Client: My starting design is a 92-residue minibinder: GRRMTLREVFEEAMERAEEIMEERGVDIVVVAVDADENRVTFTYDGEELVVEYDEIVFDEVGKLESSDPDLEALPFAQEPDYALFAFRRRER

Its target is a Dabb family protein from Undibacterium: MLGHIAAFSHHVLFCLKRPDSSEDRAQLLAALHALAQIEVVRGMHISLPAAPGHDPVVDRNYDLSLLLFFDSIEDEKTYQSHALHQKFIQENAALLGSVRVFDSFSQNSN

The predicted pose of the binder on its target:
């Protein structure tokens, strides 16, 4: 769908501490979905690495991906400091081995 | 007054988080550093500790990593005026 492109994106790649635990993966996945309640989140894509047709060019070194879209970097700061986001971290950080964060400004034309 | 850089705040927060973990028996301490409000907030097990400063200045630093062999930091944000980390003990 073509339309307004959010000005800012926040992309987090999570590695679970126990990648073979289906219970841990399910818990983290459910917790990520709950972040959609945060008003400033304009778009959300939660995903797993793509299926077994592995392309060696594709980096698959993560367990879950959260991609969020915001109207501004200021709205992303509101998300970061939001009580629901801090509750997410408090409750789920023990599941994580590592996080990688990629923040981007849109270069789409207005 | 207390004027601190982000790196100095991070090191102080790491020491305080370790004290909280030991004293309260918690495994995770979330730390939010807000330079606009000159405030650091520690959150653990539904409780909150707020430390106020005269000024917090975010200097140019790379990714902040724990210098303590017993603690690790999970970074969630390190923006020009705001940083968010979770401290936890390293597993044996």
């Amino acid at each position: 769908m073509l339309g307004h492109i959010a000005a800012f994106s926040h992309h987090v790649l999570f590695c679970l501490k126990r990648p073979d635990s289906s219970e841990d993966r399910a818990q983290l996945l459910a917790a990520l979905h709950a972040l959609a309640q945060i008003e400033v989140v304009r778009g959300m894509h939660i995903s797993l690495p793509a299926a077994p047709g592995h392309d060696p060019v594709v980096d698959r070194n993560y367990d879950l991906s959260l991609l969020l879209f915001f109207d501004s970097i200021e709205d992303e700061k509101t998300y970061q400091s939001h009580a629901l986001h801090q509750k997410f971290i408090q409750e789920n950080a023990a599941l994580l081995g590592s996080v990688r964060v990629f923040d981007s400004f849109s270069q789409n034309s207005n | 007054g207390r004027r601190m850089t982000l790196r100095e705040v991070f090191e102080e927060a790491m020491e305080r988080a370790e004290e909280i973990m030991e004293e309260r028996g918690v495994d995770i301490v979330v730390v939010a550093v807000d330079a606009d409000e000159n405030r650091v907030t520690f959150t653990y097990d539904g409780e909150e500790l707020v430390v106020e400063y005269d000024e917090i200045v975010f200097d140019e630093v790379g990714k902040l990593e724990s210098s303590d062999p017993d603690l690790e930091a999970l970074p969630f944000a390190q923006e020009p005026d705001y940083a968010l980390f979770a401290f936890r003990r390293r597993e044996r």

How does the binder sit?

Consultant: Every structure and effect on binding here is a computed judgement of a predicted interface, not a measurement. The binder lays its strands against the target. Binder V30, F76 and L84 gather around target I89, while binder L74 and F76 cover target L96. Binder Y82 rests on target K77, Q80 and S81 and hydrogen-bonds to Q86. Salt bridges join binder D36 and D81 to target K77, and binder E91 to target K17.

Client: Taking that as the working design, what do the binder mutations A77I and E79I do?

Consultant: Predicted affinity falls. Binder I77 lies against target Q80, as the alanine does, and I79 removes a negative charge near target E76 and D103 while hardly reaching them. Easing that repulsion ought to be useful, so the contacts don't explain the loss.

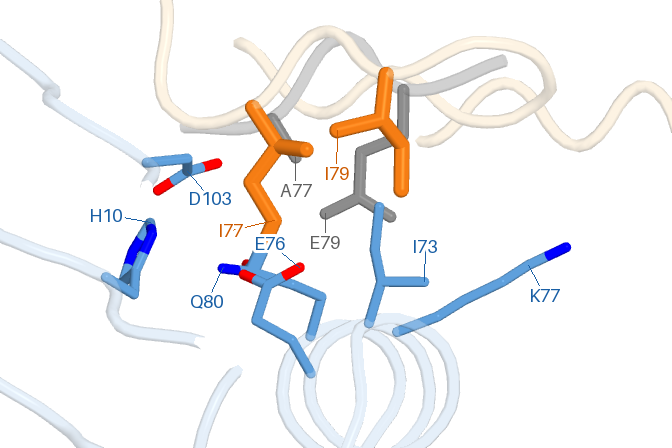
E79I and A77I near target E76, Q80 and D103, with old side chains gray, new ones orange and target residues blue. The close-ups each come from a single predicted structure, whose polar contacts are dashed; the text counts only contacts that most of the models share.

Client: What about M14L with D81N?

Consultant: The modelled interaction is about the same, and neither mutation is kept. Binder position 14, in the helix, has no lasting target contact either way. Neutral N81 gives up the salt bridge to target K77, suggesting that this bridge is dispensable here.

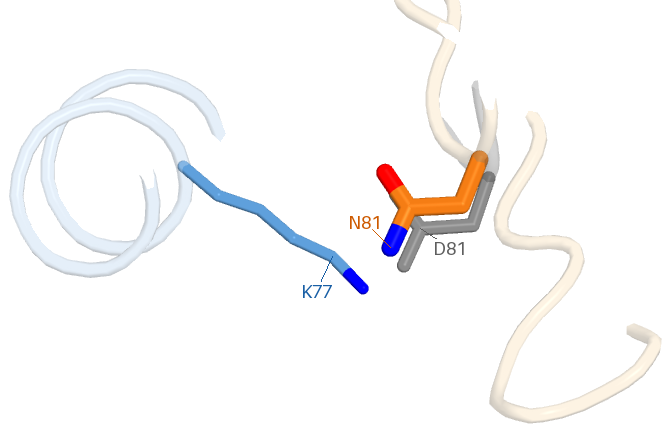
D81N beside target K77.

Client: And D81E with R88V?

Consultant: This design underperforms badly in silico, with no reliable placement on the target. Valine cannot reproduce the side-chain hydrogen bonds from binder R88 to the backbone of target A93 and L96, and glutamate lengthens the acid facing target K77. Neither mutation can be blamed alone.

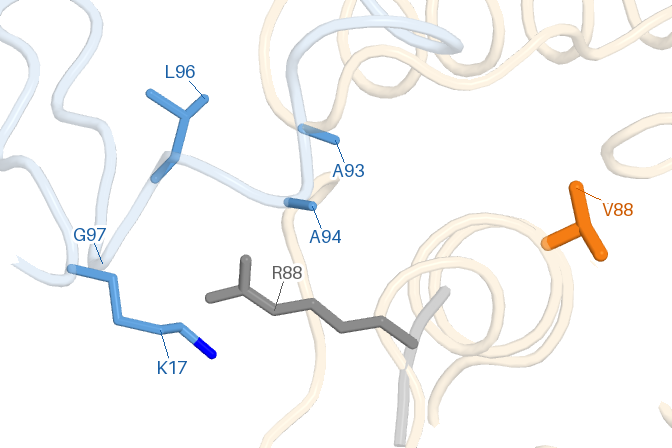
R88V laid onto the earlier design's pose, near target K17, A93 and L96.

Client: How do I28Y and L84T fare?

Consultant: They are expected to hurt. Binder I28 touches target A93, whereas tyrosine covers both A93 and A94 and hydrogen-bonds to their backbone. But the shorter T84 loses target I89, and binder Y82 loses its bond to target Q86, which may outweigh the gain.

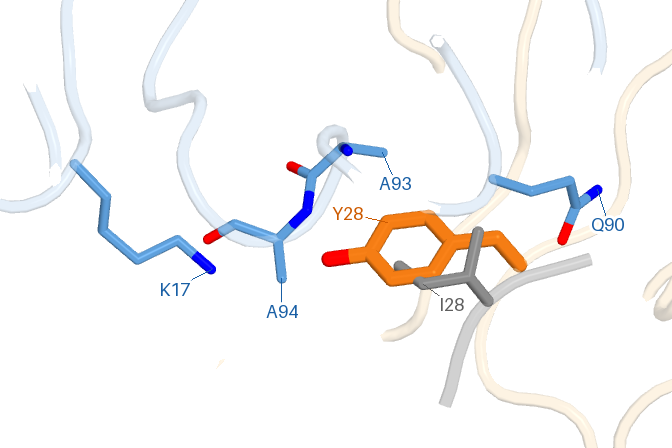
I28Y with target Q90, A93 and A94.

Client: What happens with D36Y and P75Y?

Consultant: The modelled interaction gets weaker. Binder Y36 forfeits the salt bridge to target K77, and Y75, like the proline, only grazes target V99 and V101. Binder L74 gains contacts as Y82 loses some. The new rings seem to offer little in return for the charge pair.

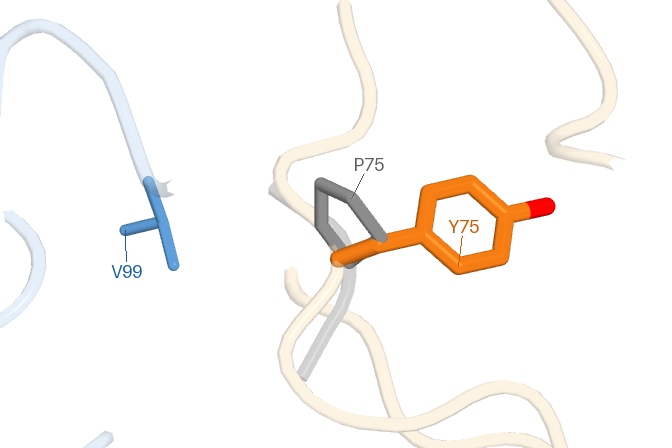
P75Y beside target V99.

Client: And A86M with E91M?

Consultant: Predicted affinity drops. Binder M86 settles against target I89 and A93, which alanine scarcely reaches, but binder L84 loses I89, perhaps crowded out. M91 also surrenders the salt bridge to target K17.

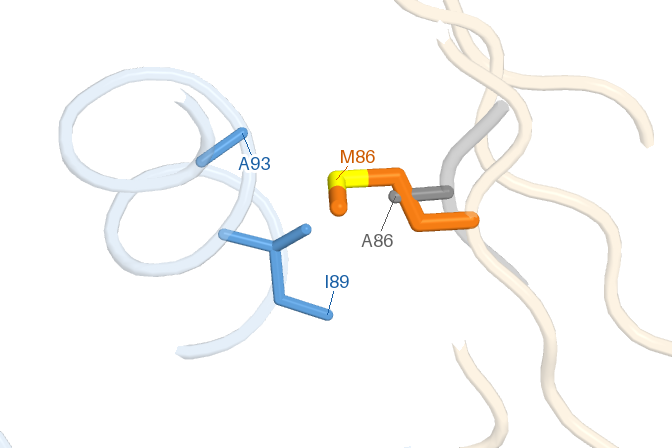
A86M with target I89 and A93.

Client: What do V30R and F76L do?

Consultant: They are expected to hurt severely, and no dependable binding arrangement emerges. In the working design, binder V30 and F76 both press on target I89. A long charged side chain and the loss of a ring could each disrupt that hydrophobic cluster.

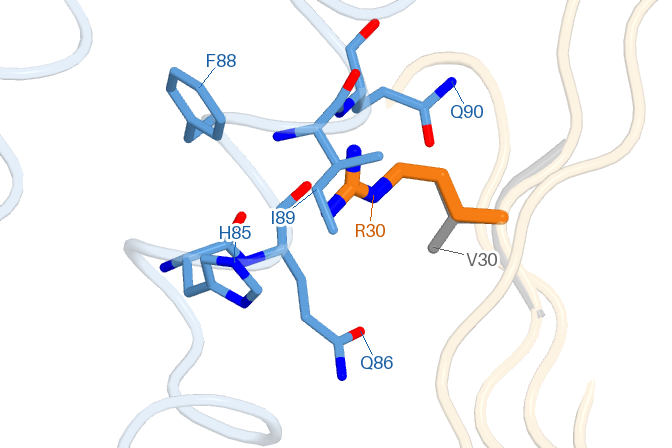
V30R laid onto the earlier design's pose, near target Q86, I89 and Q90.

Client: How about A77L and Y82L?

Consultant: Predicted affinity falls steeply, and the binder's position becomes uncertain. Leucine lacks the ring that binder Y82 spreads over target K77, Q80 and S81, and the hydroxyl for bonding to Q86. Extra bulk at binder position 77, beside target Q80, may also contribute.

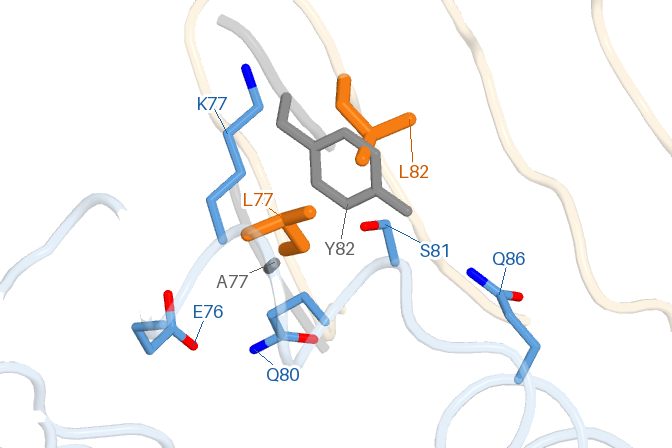
Y82L and A77L near target K77, Q80, S81 and Q86.

Client: And D81Q with E91A?

Consultant: The design underperforms in silico. These two binder loop positions lose their salt bridges, to target K77 and K17 respectively. Since the D81N design holds level, the K17 bridge is the likelier cost, though that is an inference.

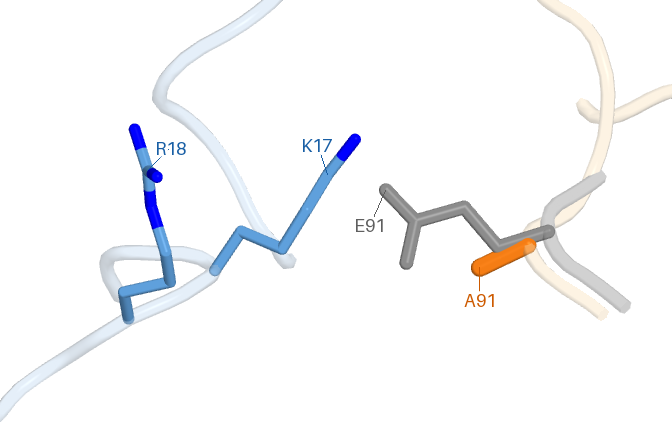
E91A near target K17 and R18.

Client: What comes of F76I and A77N?

Consultant: The modelled interaction gets much weaker, leaving no trustworthy pose. Branched isoleucine may fit poorly where binder F76 covers target I89 and L96, but asparagine also replaces the small alanine against target Q80.

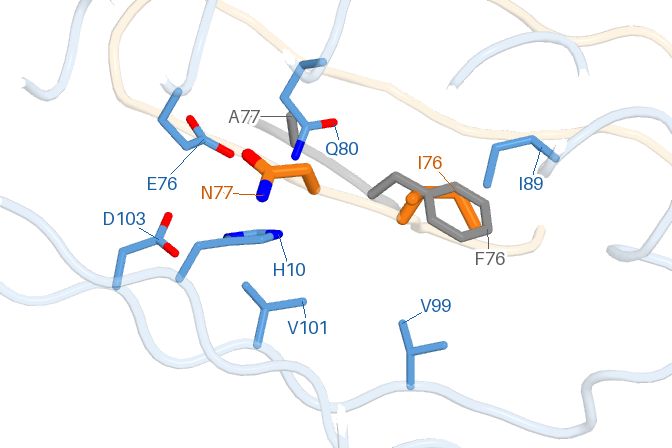
F76I and A77N among target H10, Q80, I89 and V99.

Client: What about T43H with A77K?

Consultant: That pair is expected to hurt. The binder's new lysine keeps the contact with target Q80 and adds salt bridges to target E76 and D103, while binder position 43 still just brushes target Q86 and Q90. These contacts look favorable and leave the result unexplained.

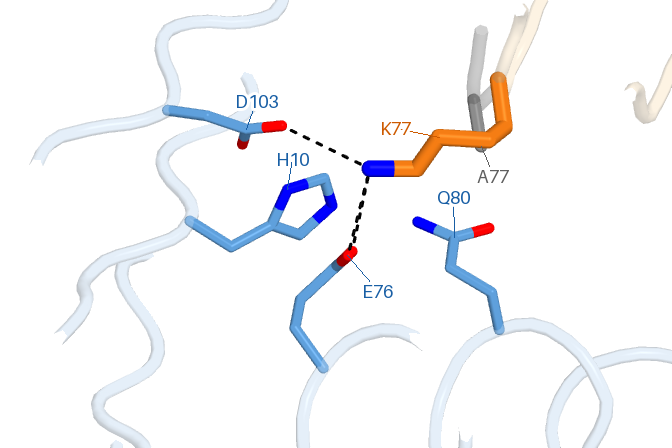
Binder A77K with target E76, Q80 and D103.

Client: And E11D with E79G?

Consultant: Predicted affinity rises, and this becomes the working design. Binder position 11 stays out of the interface, while G79 removes the acid near target E76 and D103. Binder D34 gains a salt bridge to target K77 and binder T43 engages target Q90, though Y82 loses its hydrogen bond. Relief of repulsion is plausible; in the E79I design, the isoleucine itself or the accompanying A77I may mask it.

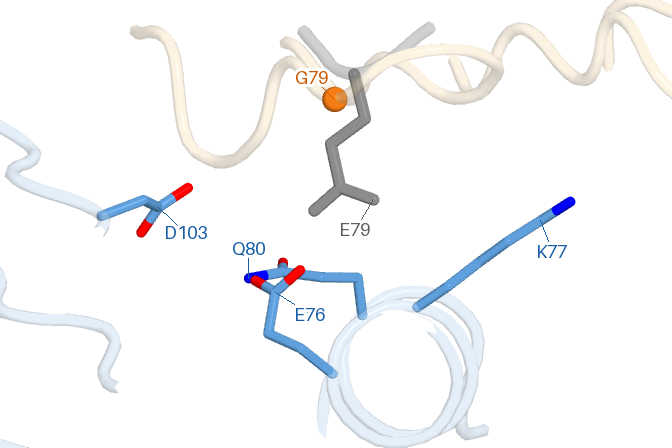
E79G near target E76, K77 and D103.

Client: From there, what do Y44L and L84Q do?

Consultant: They underperform by a wide margin in silico. Binder Q84 keeps target I89 but lacks the contact that leucine now makes with Q80. Binder L74 and P80 also come away from target L96 and I73. Binder position 44 only skims target Q90 either way, so any effect there may act through the binder's own fold.

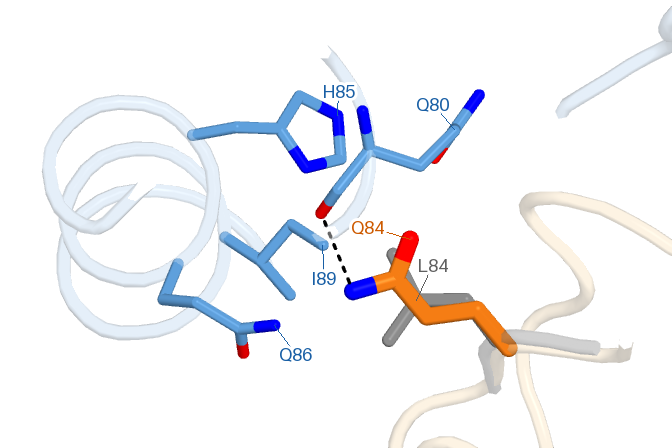
L84Q with target Q80, H85, Q86 and I89.

Client: How do F76Y and D81L fare?

Consultant: Predicted affinity falls sharply, and the binder cannot be placed with confidence. Tyrosine adds a polar hydroxyl to a ring lying on hydrophobic target I89 and L96, and leucine cannot keep the salt bridge to target K77. Either could contribute.

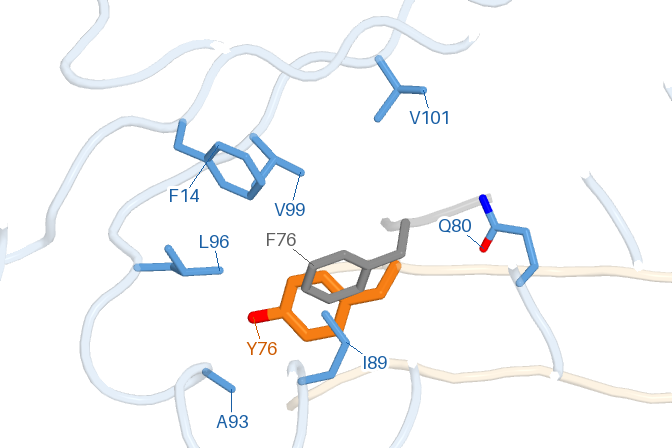
F76Y among target F14, I89, L96 and V99.

Client: What about A32F with A77G?

Consultant: The modelled interaction gets stronger, so both join the working design. Binder A32 has no stable contact, whereas phenylalanine reaches target K77, Q80 and S81. G77 largely withdraws from target Q80, which now forms a backbone hydrogen bond with binder F76. Binder Y82 bonds to target E76, although binder D36 loses its salt bridge and backbone bonds to target Q90 disappear. The ring may fill a gap while glycine makes room.

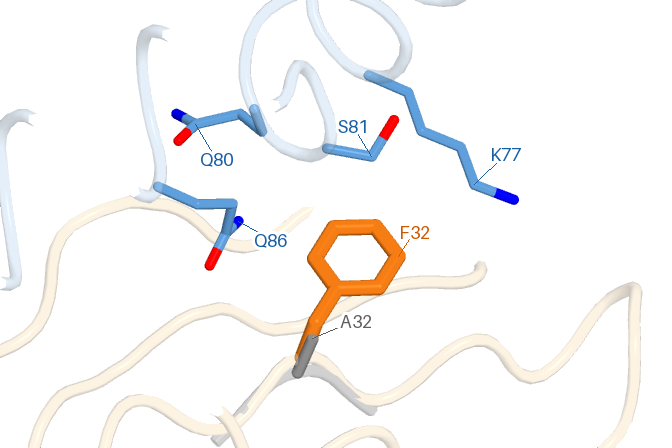
A32F with target K77, Q80 and S81.

Client: And L84Q with R88V?

Consultant: They are expected to help, and both are carried forward. Binder Q84 keeps leucine's contacts with target Q80 and I89 and adds a hydrogen bond to Q86. V88 trades arginine's bonds to the target backbone for a nonpolar contact with target A93, and removes a positive charge near target K17. That lysine now pairs with binder E72 instead of E91.

Both mutations also appear in designs that fare far worse, so context seems to matter: here the binder retains Y44 and D81 and carries F32 and G77.

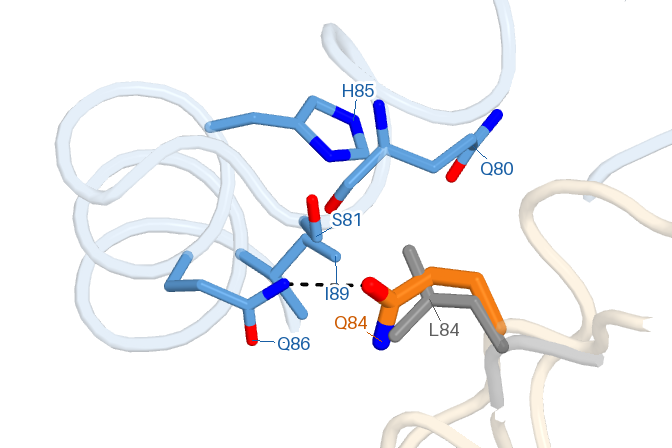
L84Q near target Q80, S81, Q86 and I89.

Client: What happens with F32L and F76Y?

Consultant: Predicted affinity falls. Binder L32 holds target S81 but loses K77 and Q80. Y76 retains the backbone hydrogen bonds and target I89 but loses L96 and V99. Binder Q84 gains hydrogen bonds, apparently too little to offset the reduced packing.

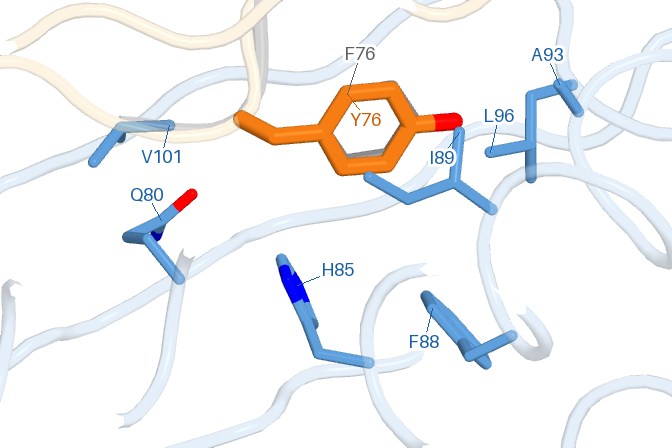
F76Y among target Q80, I89 and L96.

Client: And Y44F with D45E?

Consultant: Predicted affinity is essentially unchanged, and the working design stands. Both binder positions lie at the fringe of target Q90 before and after, so these conservative mutations probably have little to alter.

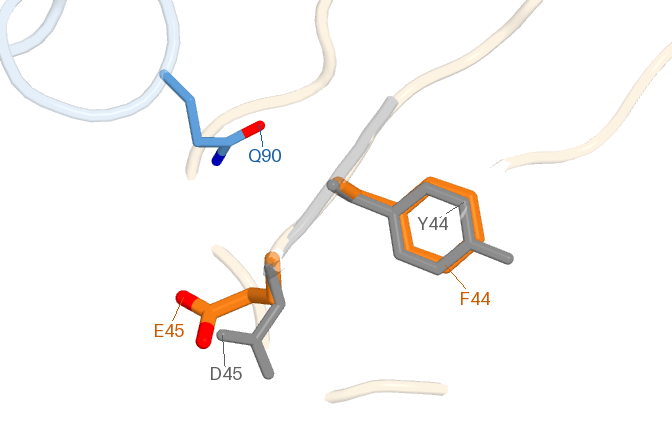
D45E and Y44F beside target Q90.

Client: Which design comes out best overall?

Consultant: The one carrying E11D, A32F, A77G, E79G, L84Q and R88V. It far outperforms the start in silico, with a confidently predicted interface: GRRMTLREVFDEAMERAEEIMEERGVDIVVVFVDADENRVTFTYDGEELVVEYDEIVFDEVGKLESSDPDLEALPFGQGPDYAQFAFVRRER

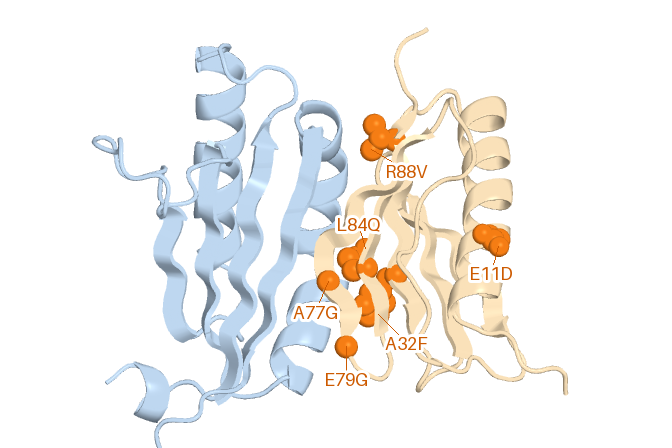
The whole final complex, with the target pale blue, the binder pale orange and side chains that differ from the start as orange spheres.

Client: So what does this target want from a binder?

Consultant: The predictions favor hydrophobic cover for target I89, A93, L96 and V99, supplied by binder I28, V30, L74, F76 and V88. Along the target helix bearing K77, they favor aromatic rings at binder positions 32 and 82. Glutamine at binder position 84 can both pack and hydrogen-bond, given suitable neighbors. Acids at binder positions 34, 72 and 81 complement target K77 and K17, and glycine is favored at binder positions 77 and 79.

Because the mutations come in pairs, single-position rules remain inferences. Still, every design that replaces binder F76 or enlarges position 77 underperforms in silico. The predictions also argue against arginine at binder position 30, smaller side chains at 32 or 82, and an acid facing target E76 and D103. Added salt bridges or hydrogen bonds do not by themselves ensure higher predicted affinity, especially when existing packing is lost.